Interviewer: The target is a MarR family winged helix-turn-helix transcriptional regulator from an unclassified Bosea, possibly just one domain: MKTEDMLIGALLRVPAQAIQRRLIKELNASGFDELRLPHMAVLQFPGPDGVRPGTLAERAGMSKQAMNQLLRSLEASGYIARSDLPGESGARVIRLTERGDAAFSKMVESLRDIEREWRAELGSERFGQLKALLFHVWDSPLAR

The starting design is a 64-residue minibinder: MLTIEEKEQKYLEKLKKTVDEMKDDPEVRERFNKLSEKEAIDLAMEVASLPADPKYLLRKFLKQ

Predicted structure:
């Protein structure tokens, strides 16, 4: 079978899944044992101002009920906390705790390691070309 | 259709706007302004690609 005969969806899915599994494996090995693949959808988004649970659910493409279950799990394990927005009664947002920030930092470190490994395997020029092609699709109607 | 360079400029301008909104953290603006154009584009592209709030990322990446 020649590479030309492989469908692009499969070529993208397998490496993407391997990356995600490696991120969780490395997070668990670094002392963040509670984290599972679905939690990646939550760890992505609280900044210094926080984010509402409904916004997280929308961005992750999941129901509010499913998101709330993930948030309860992450809160119980100490990765996130809830806080009130100034000037809005009863409005609460999700923020990363110090432990959540550390887990996010480890995830970024692992992503950068993957970048270096792929660059070493493919060569800097070809890896750069691959990323440029993927970016063109990523920021286009093809990805919507 | 935007070229790759035009898309990069789009993300750079978005990051500049975010930096301008961070008046409560002038160190971010100071460090961002010291970046070369290439470094600023690279940062903008990295920030756009990561699943996190741009203000959080700017503080983390520029202030270490």
């Amino acid at each position: 079978m020649k590479t030309e005969d492989m469908l692009i969806g499969a070529l993208l899915r397998v490496p993407a899944q391997a990356i995600q599994r490696r991120l969780i494996k490395e997070l668990n090995a670094s002392g963040f044992d509670e984290l599972r693949l679905p939690h990646m959808a939550v760890l992505q988004f609280p900044g210094p101002d926080g984010v509402r649970p409904g916004t997280l659910a929308e961005r992750a493409g999941m129901s509010k009920q499913a998101m709330n279950q993930l948030l309860r799990s992450l809160e119980a394990s100490g990765y996130i906390a809830r806080s009130d927005l100034p000037g809005e009664s009863g409005a609460r947002v999700i923020r990363l705790t110090e432990r959540g920030d550390a887990a996010f930092s480890k995830m970024v470190e692992s992503l950068r390691d993957i970048e270096r490994e792929w660059r070493a395997e493919l060569g800097s020029e070809r890896f750069g070309q691959l990323k440029a092609l993927l970016f063109h699709v990523w920021d286009s109607p093809l990805a919507r | 259709m935007l070229t790759i360079e035009e898309k990069e400029q789009k993300y750079l301008e978005k990051l500049k706007k975010t930096v301008d909104e961070m008046k409560d953290d002038p160190e971010v603006r100071e460090r961002f302004n010291k970046l070369s154009e290439k470094e600023a584009i690279d940062l903008a592209m990295e920030v756009a690609s990561l699943p996190a709030d741009p203000k959080y990322l700017l503080r983390k990446f520029l202030k270490q």

Where do they meet?

Designer: The binder's first and third helices approach the target's Phe135 and Asp139. Its fourth helix lies along the target's Asp101, Phe104 and Val108, and the loop before it meets the target's Gln44 and Gly47. Every structure and outcome here is computed, not measured in an assay.

Interviewer: Take methionine in place of the binder's Tyr56. Is that variant likely to gain or lose affinity?

Designer: Likely to lose it. Tyr56 packs against the target's Phe104 and hydrogen-bonds to Asp101. Methionine retains the packing but has no hydroxyl, which probably explains the loss. The binder's Lys55 and Arg59 also leave the target's Pro48. The starting design remains the parent, the one each new variant is made from and compared with.

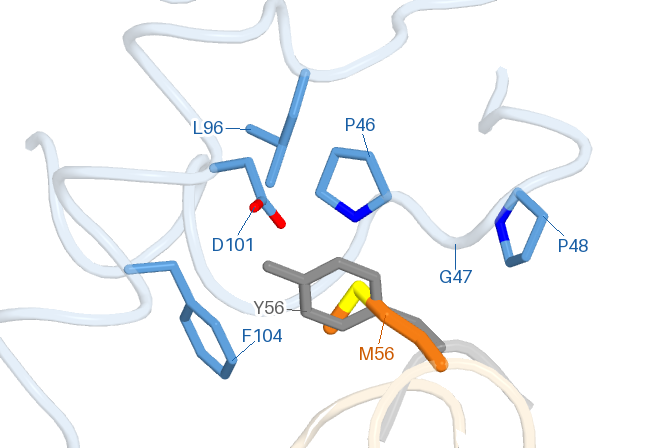
Methionine in place of Tyr56 near the target's Asp101 and Phe104, with the old side chain gray, the new one orange and target residues blue. Each close-up shows one of several predicted models, with close polar atoms joined by dashes; only those that persist from model to model count as bonds in the text.

Interviewer: How does glutamate in place of the binder's Asp53 change affinity?

Designer: Probably leaves it about unchanged. Asp53 rests against the target's Gly47. The longer glutamate adds a salt bridge to the target's own Arg59, plus packing and a backbone hydrogen bond with Pro46. Those additions bring no clear benefit, so Asp53 stays.

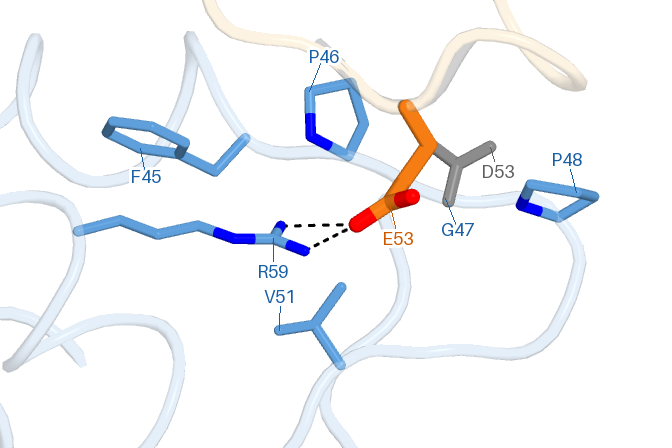
Glutamate in place of Asp53, with the target's Pro46, Gly47 and Arg59.

Interviewer: Glycines in place of the binder's Pro51 and Ala52: keep or toss?

Designer: Keep; predicted binding improves, and this becomes the parent. Both original loop residues touch the target's Gln44, Ala52 through a backbone hydrogen bond, and Ala52 also meets Phe104. The glycines only graze Gln44 and Phe45, so contacts don't explain the gain. A more flexible loop may let the neighbouring helices settle better, though neither mutation can be credited separately.

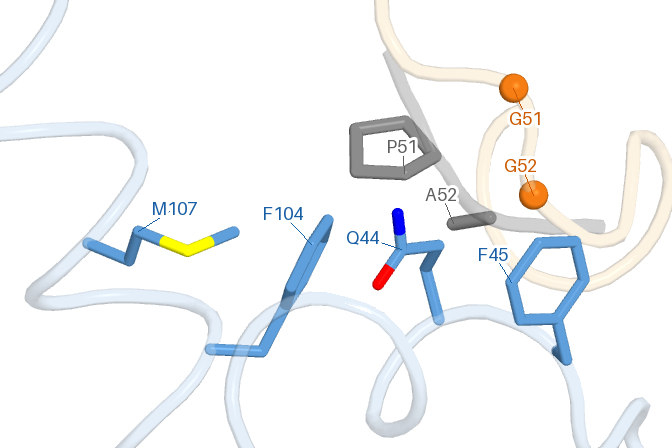
Glycines in place of Pro51 and Ala52, with the target's Gln44, Phe45 and Phe104.

Interviewer: Predict the effect on complex formation of phenylalanine in place of the binder's Glu8.

Designer: It is predicted to be essentially unaffected. Glu8, in the first helix, hardly reaches the target's Phe135, whereas the new ring packs against it. Other binder residues already cover Phe135, so another partner may add little. The parent stands.

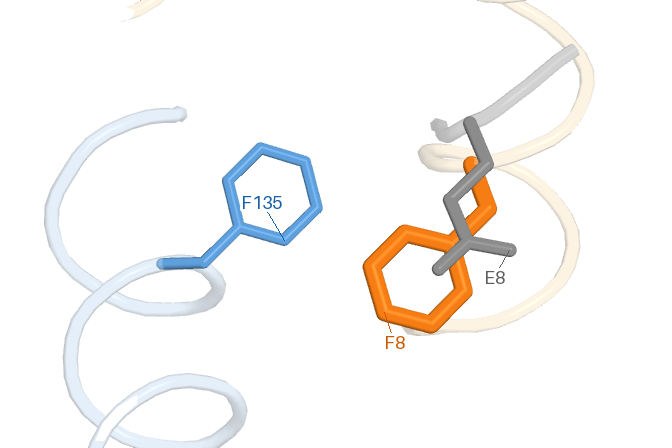
Phenylalanine in place of Glu8, beside the target's Phe135.

Interviewer: Is arginine in place of the binder's Leu50 likely to gain or lose affinity?

Designer: Likely to lose a great deal. Leu50, ending the third helix, hydrogen-bonds through its backbone to the target's Gln44. With arginine, the backbone bonds to Gly47 instead. The binder's Ile4 and Lys7 come off the target's Phe135, and its Glu46 loses a salt bridge to the target's Arg112. I infer that a long, charged side chain sits poorly near the target's hydrophobic Phe104, Met107 and Leu111, and shifts the binder.

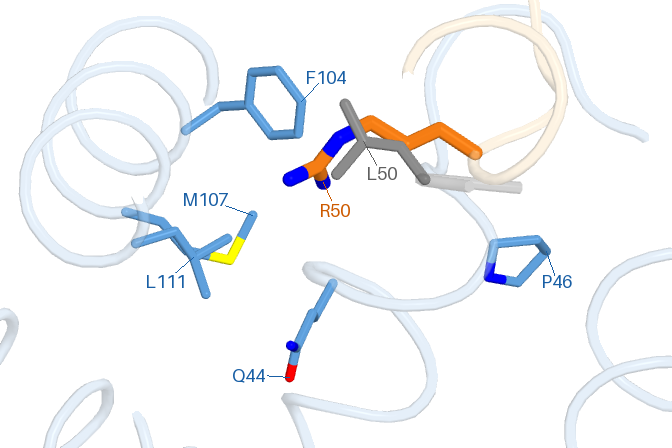
Arginine in place of Leu50, with the target's Gln44, Phe104, Met107 and Leu111.

Interviewer: How do alanine in place of the binder's Gly51 and proline in place of its Tyr56 change affinity?

Designer: They probably lower it sharply, and no reliable bound arrangement emerges. In the parent, Tyr56 lies against the target's Leu96 and Phe104 and bonds to Asp101. Proline offers neither the aromatic ring nor the hydroxyl, and can distort a helix. That makes it a suspect, but the alanine could contribute too.

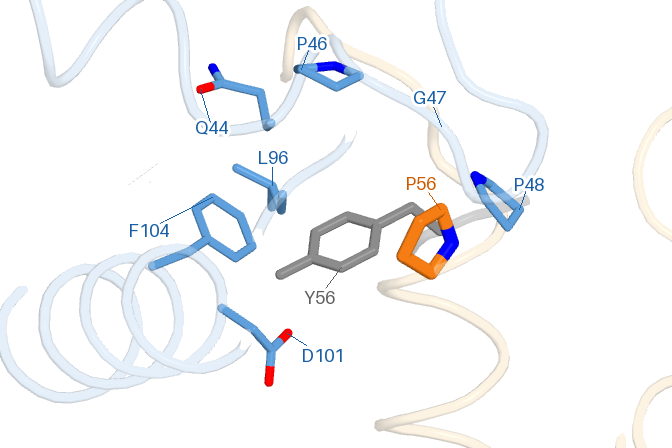
Proline in place of Tyr56, overlaid on the parent's pose, with the target's Leu96, Asp101 and Phe104.

Interviewer: Aspartate in place of the binder's Glu46: keep or toss?

Designer: Keep; modelled binding improves, giving a new parent. This third-helix acid trades a salt bridge with the target's Arg112 for one with Lys131, despite coming near the like-charged Glu115. The binder's Ala48 now packs against the target's Phe135 and Trp138, while its Ile4 and Lys7 leave Phe135. The shorter side chain may help by letting the helix reseat on those rings.

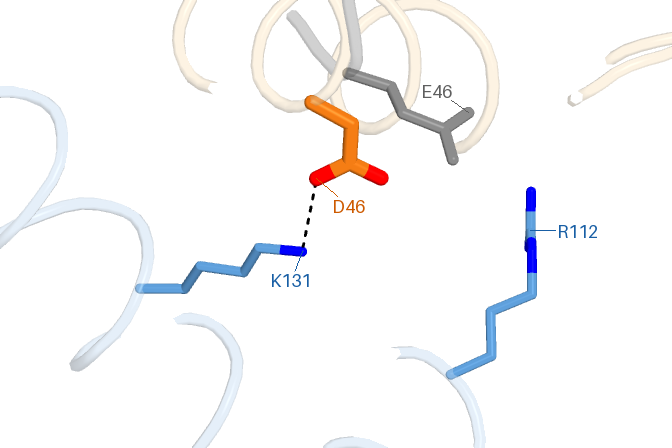
Aspartate in place of Glu46, with the target's Arg112 and Lys131.

Interviewer: Predict what arginine in place of the binder's Phe61 does to complex formation.

Designer: It is predicted to be strongly disfavoured, with no dependable placement of the binder. Phe61, in the fourth helix, lies against the target's Val108 and Arg112. Arginine would replace a greasy ring with a positive charge beside another positive charge, a plausible cause.

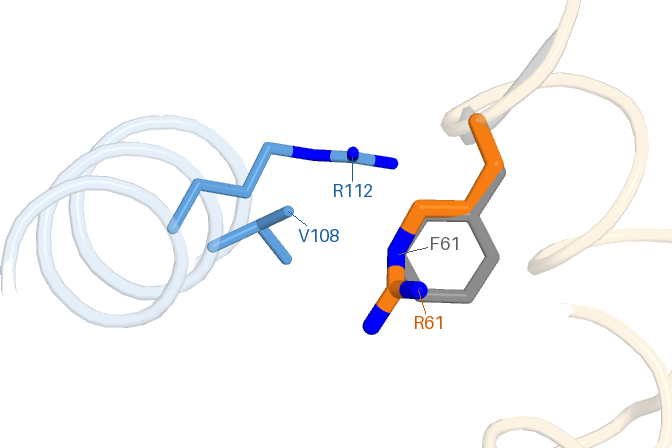
Arginine in place of Phe61, overlaid on the parent's pose, with the target's Val108 and Arg112.

Interviewer: Are threonine in place of the binder's Ser49 and tyrosine in place of its Phe61 likely to gain or lose affinity?

Designer: Likely to lose it. Threonine still meets the target's Phe135 and Trp138, as serine does, and tyrosine still meets Val108 and Arg112. The contacts don't account for the loss or show which mutation is responsible.

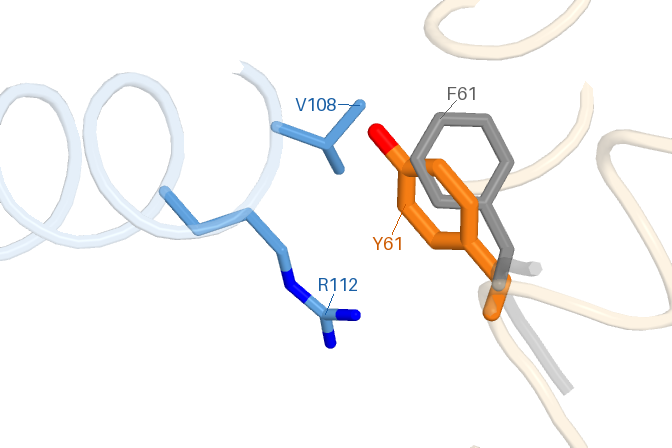
Tyrosine in place of Phe61, with the target's Val108 and Arg112.

Interviewer: How do histidine in place of the binder's Ala48 and tryptophan in place of its Phe61 change affinity?

Designer: They probably lower it greatly, and the binder's position becomes uncertain. Ala48 sits against the target's Phe135 and Trp138, and Phe61 against Val108 and Arg112. Both replacements are bulkier, so crowding at either spot could be responsible.

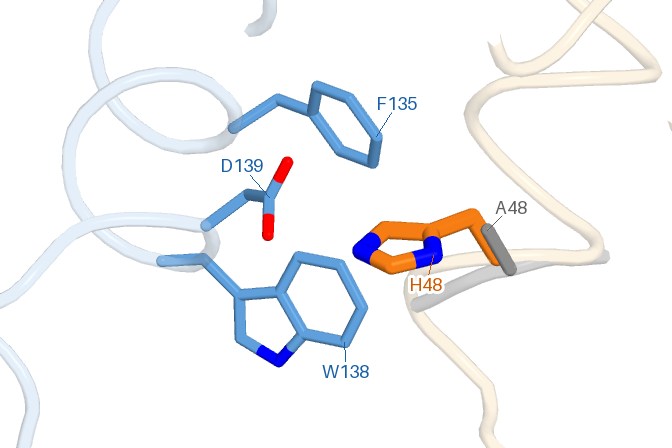
Histidine in place of Ala48, overlaid on the parent's pose, with the target's Phe135, Trp138 and Asp139.

Interviewer: Proline in place of the binder's Gly51 and alanine in place of its Gly52: keep or toss?

Designer: Toss; predicted binding worsens. This restores the original loop residues. Where the glycines only brush the target, proline packs against its Gln44 and Phe45, and alanine regains the backbone bond to Gln44. Closer contact again goes with the poorer result, suggesting that the loop's freedom matters more.

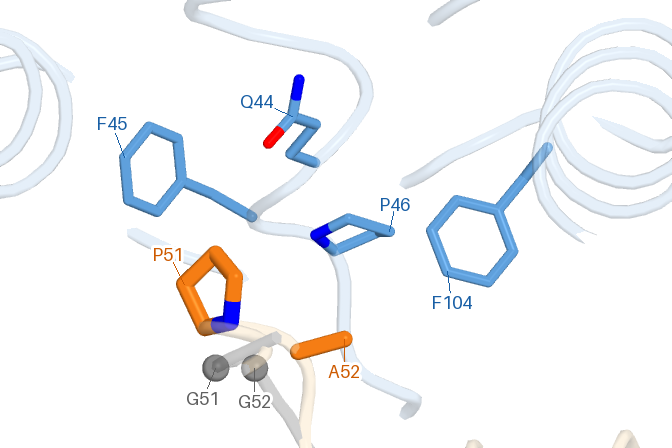
Proline and alanine in place of Gly51 and Gly52, with the target's Gln44 and Phe45.

Interviewer: Predict the outcome for tyrosine in place of the binder's Phe61, on its own.

Designer: Complex formation is predicted to be disfavoured. The ring still lies against the target's Val108 and Arg112, and a backbone hydrogen bond to Arg112 appears, so no lost contact explains it. Perhaps the hydroxyl is poorly accommodated. Tyrosine alone could therefore account for the loss seen alongside threonine.

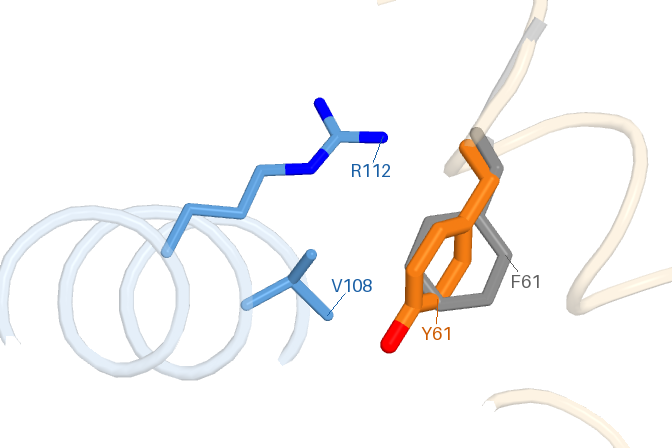
Tyrosine alone in place of Phe61, beside the target's Val108 and Arg112.

Interviewer: Are alanine in place of the binder's Lys7 and valine in place of its Leu57 likely to gain or lose affinity?

Designer: Likely to lose it heavily, with no convincing complex modelled. Lys7 reaches from the first helix to pack against the target's His136 and Asp139 and hydrogen-bond to their backbones, which alanine's methyl cannot do. Leu57, in the fourth helix, touches the target's Phe104. This pair alone cannot tell us which mutation matters.

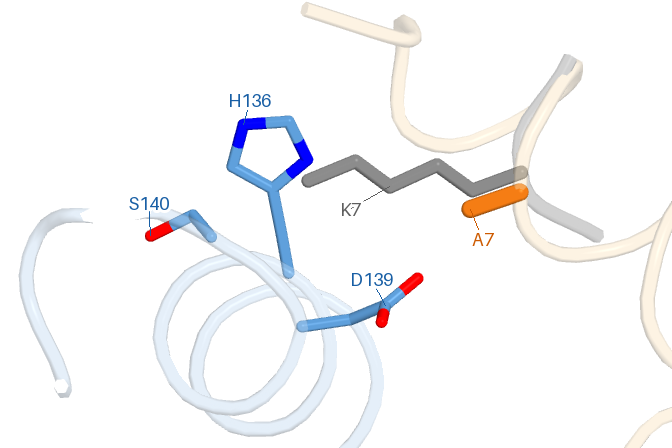
Alanine in place of Lys7, with the target's His136, Asp139 and Ser140.

Interviewer: How does tryptophan in place of the binder's Met45 change affinity?

Designer: Probably very little. Met45, in the third helix, rests on the target's Phe135. Tryptophan keeps that contact and reaches Ala132, but the binder's Ser49 loses touch with Phe135. The changes may cancel, and methionine stays.

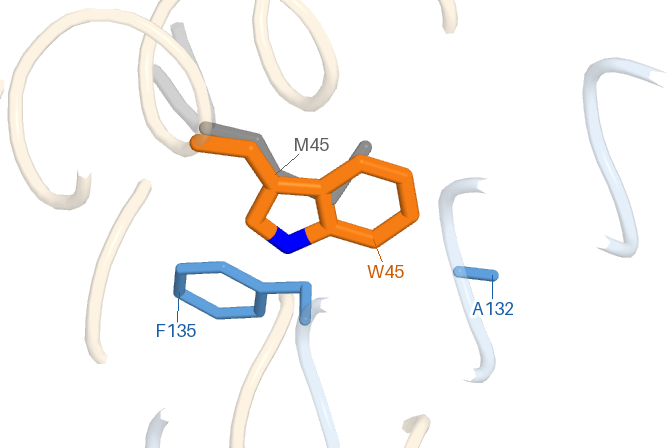
Tryptophan in place of Met45, with the target's Ala132 and Phe135.

Interviewer: Tyrosine in place of the binder's Ser49 and histidine in place of its Lys60: keep or toss?

Designer: Toss; predicted binding is far worse, and the binder finds no trustworthy position. Tyrosine may be too large for serine's place against the target's Phe135 and Trp138. Lys60 makes a salt bridge with the target's Asp101, packs against Phe104 and hydrogen-bonds to Ser105, a role the shorter, mostly neutral histidine would struggle to fill. Either mutation could do the damage.

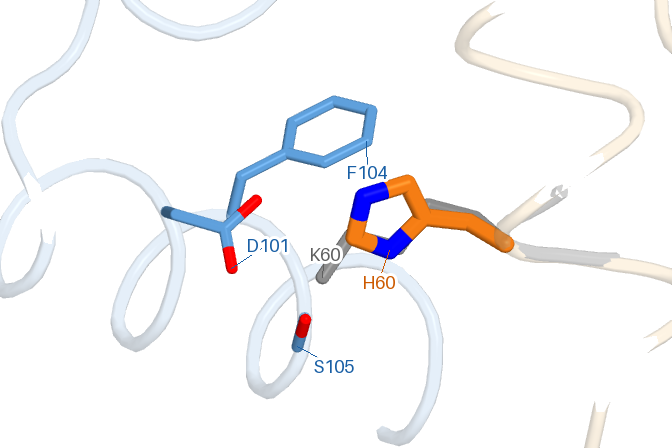
Histidine in place of Lys60, overlaid on the parent's pose, with the target's Asp101, Phe104 and Ser105.

Interviewer: Predict how proline alone in place of the binder's Tyr56 affects complex formation.

Designer: It is predicted to be strongly disfavoured. Tyrosine's contacts with the target's Asp101 and Phe104 vanish, and proline makes no consistent contact of its own. The binder's Lys7, Ala48 and Ser49 also lose packing, suggesting a wider displacement. So proline may well have been enough to spoil the earlier pair.

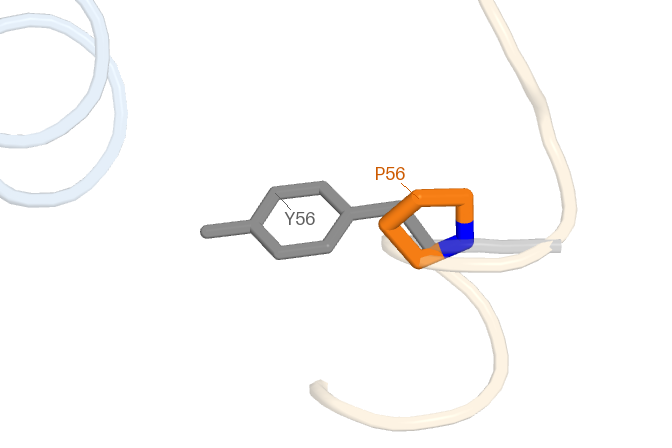
Proline in place of Tyr56, with the parent overlaid on the variant's pose and no target residue near enough to draw.

Interviewer: Is valine alone in place of the binder's Leu57 likely to gain or lose affinity?

Designer: Likely to gain it, so it is carried forward. Leucine packs against the target's Phe104, while valine only skims Phe104 and Gln44, and the binder's Met1 picks up the target's Pro141. The contacts don't clearly explain the gain, though a smaller side chain may ease the fit. This also points to removing Lys7 as the trouble in the earlier pair.

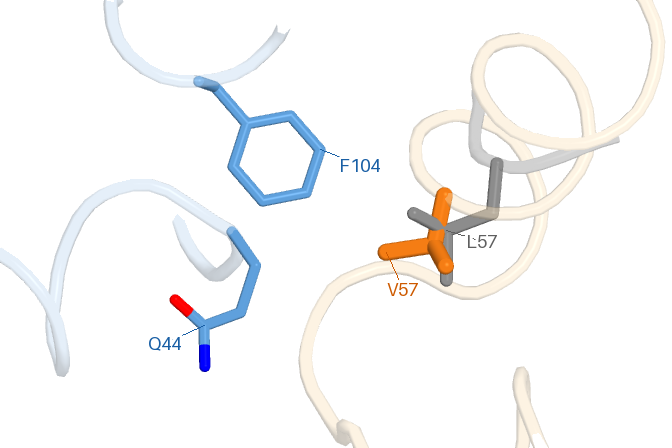
Valine in place of Leu57, with the target's Gln44 and Phe104.

Interviewer: Which design comes out best overall?

Designer: That one, which carries Asp46, Gly51, Gly52 and Val57. Its interface is confidently modelled, and its predicted binding is far better than the starting design's. The sequence is: MLTIEEKEQKYLEKLKKTVDEMKDDPEVRERFNKLSEKEAIDLAMDVASLGGDPKYVLRKFLKQ

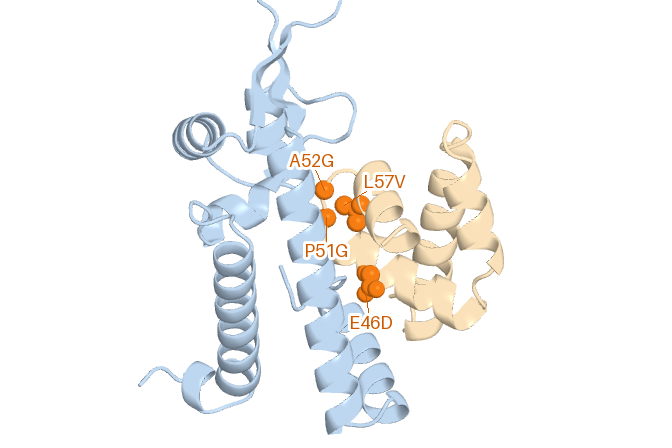
The whole final complex, with the target pale blue, the binder pale orange and side chains that differ from the start as orange spheres.

Interviewer: What does this target want from a binder?

Designer: The predictions favour covering two aromatic patches and their neighbouring acids. At the target's Phe104, the binder needs Tyr56's ring and a hydroxyl for Asp101, with Lys60 bridging to that same acid. Phenylalanine is the preferred residue tried at binder position 61, against the target's Val108.

At the target's Phe135 and Trp138, the favoured design presents small Ala48 and Ser49, though larger replacements were only tried in pairs. Its Lys7, Lys10 and Tyr11 engage the target's Asp139, and its short Asp46 pairs with the target's Lys131. Glycines at binder positions 51 and 52 and valine at 57 are favoured despite touching less.

In the binder, the predictions argue against arginine at 50 or 61, tyrosine at 61, methionine or proline at 56, and probably shortening Lys7. Extra aromatic bulk at 8 or 45 brings no clear predicted gain.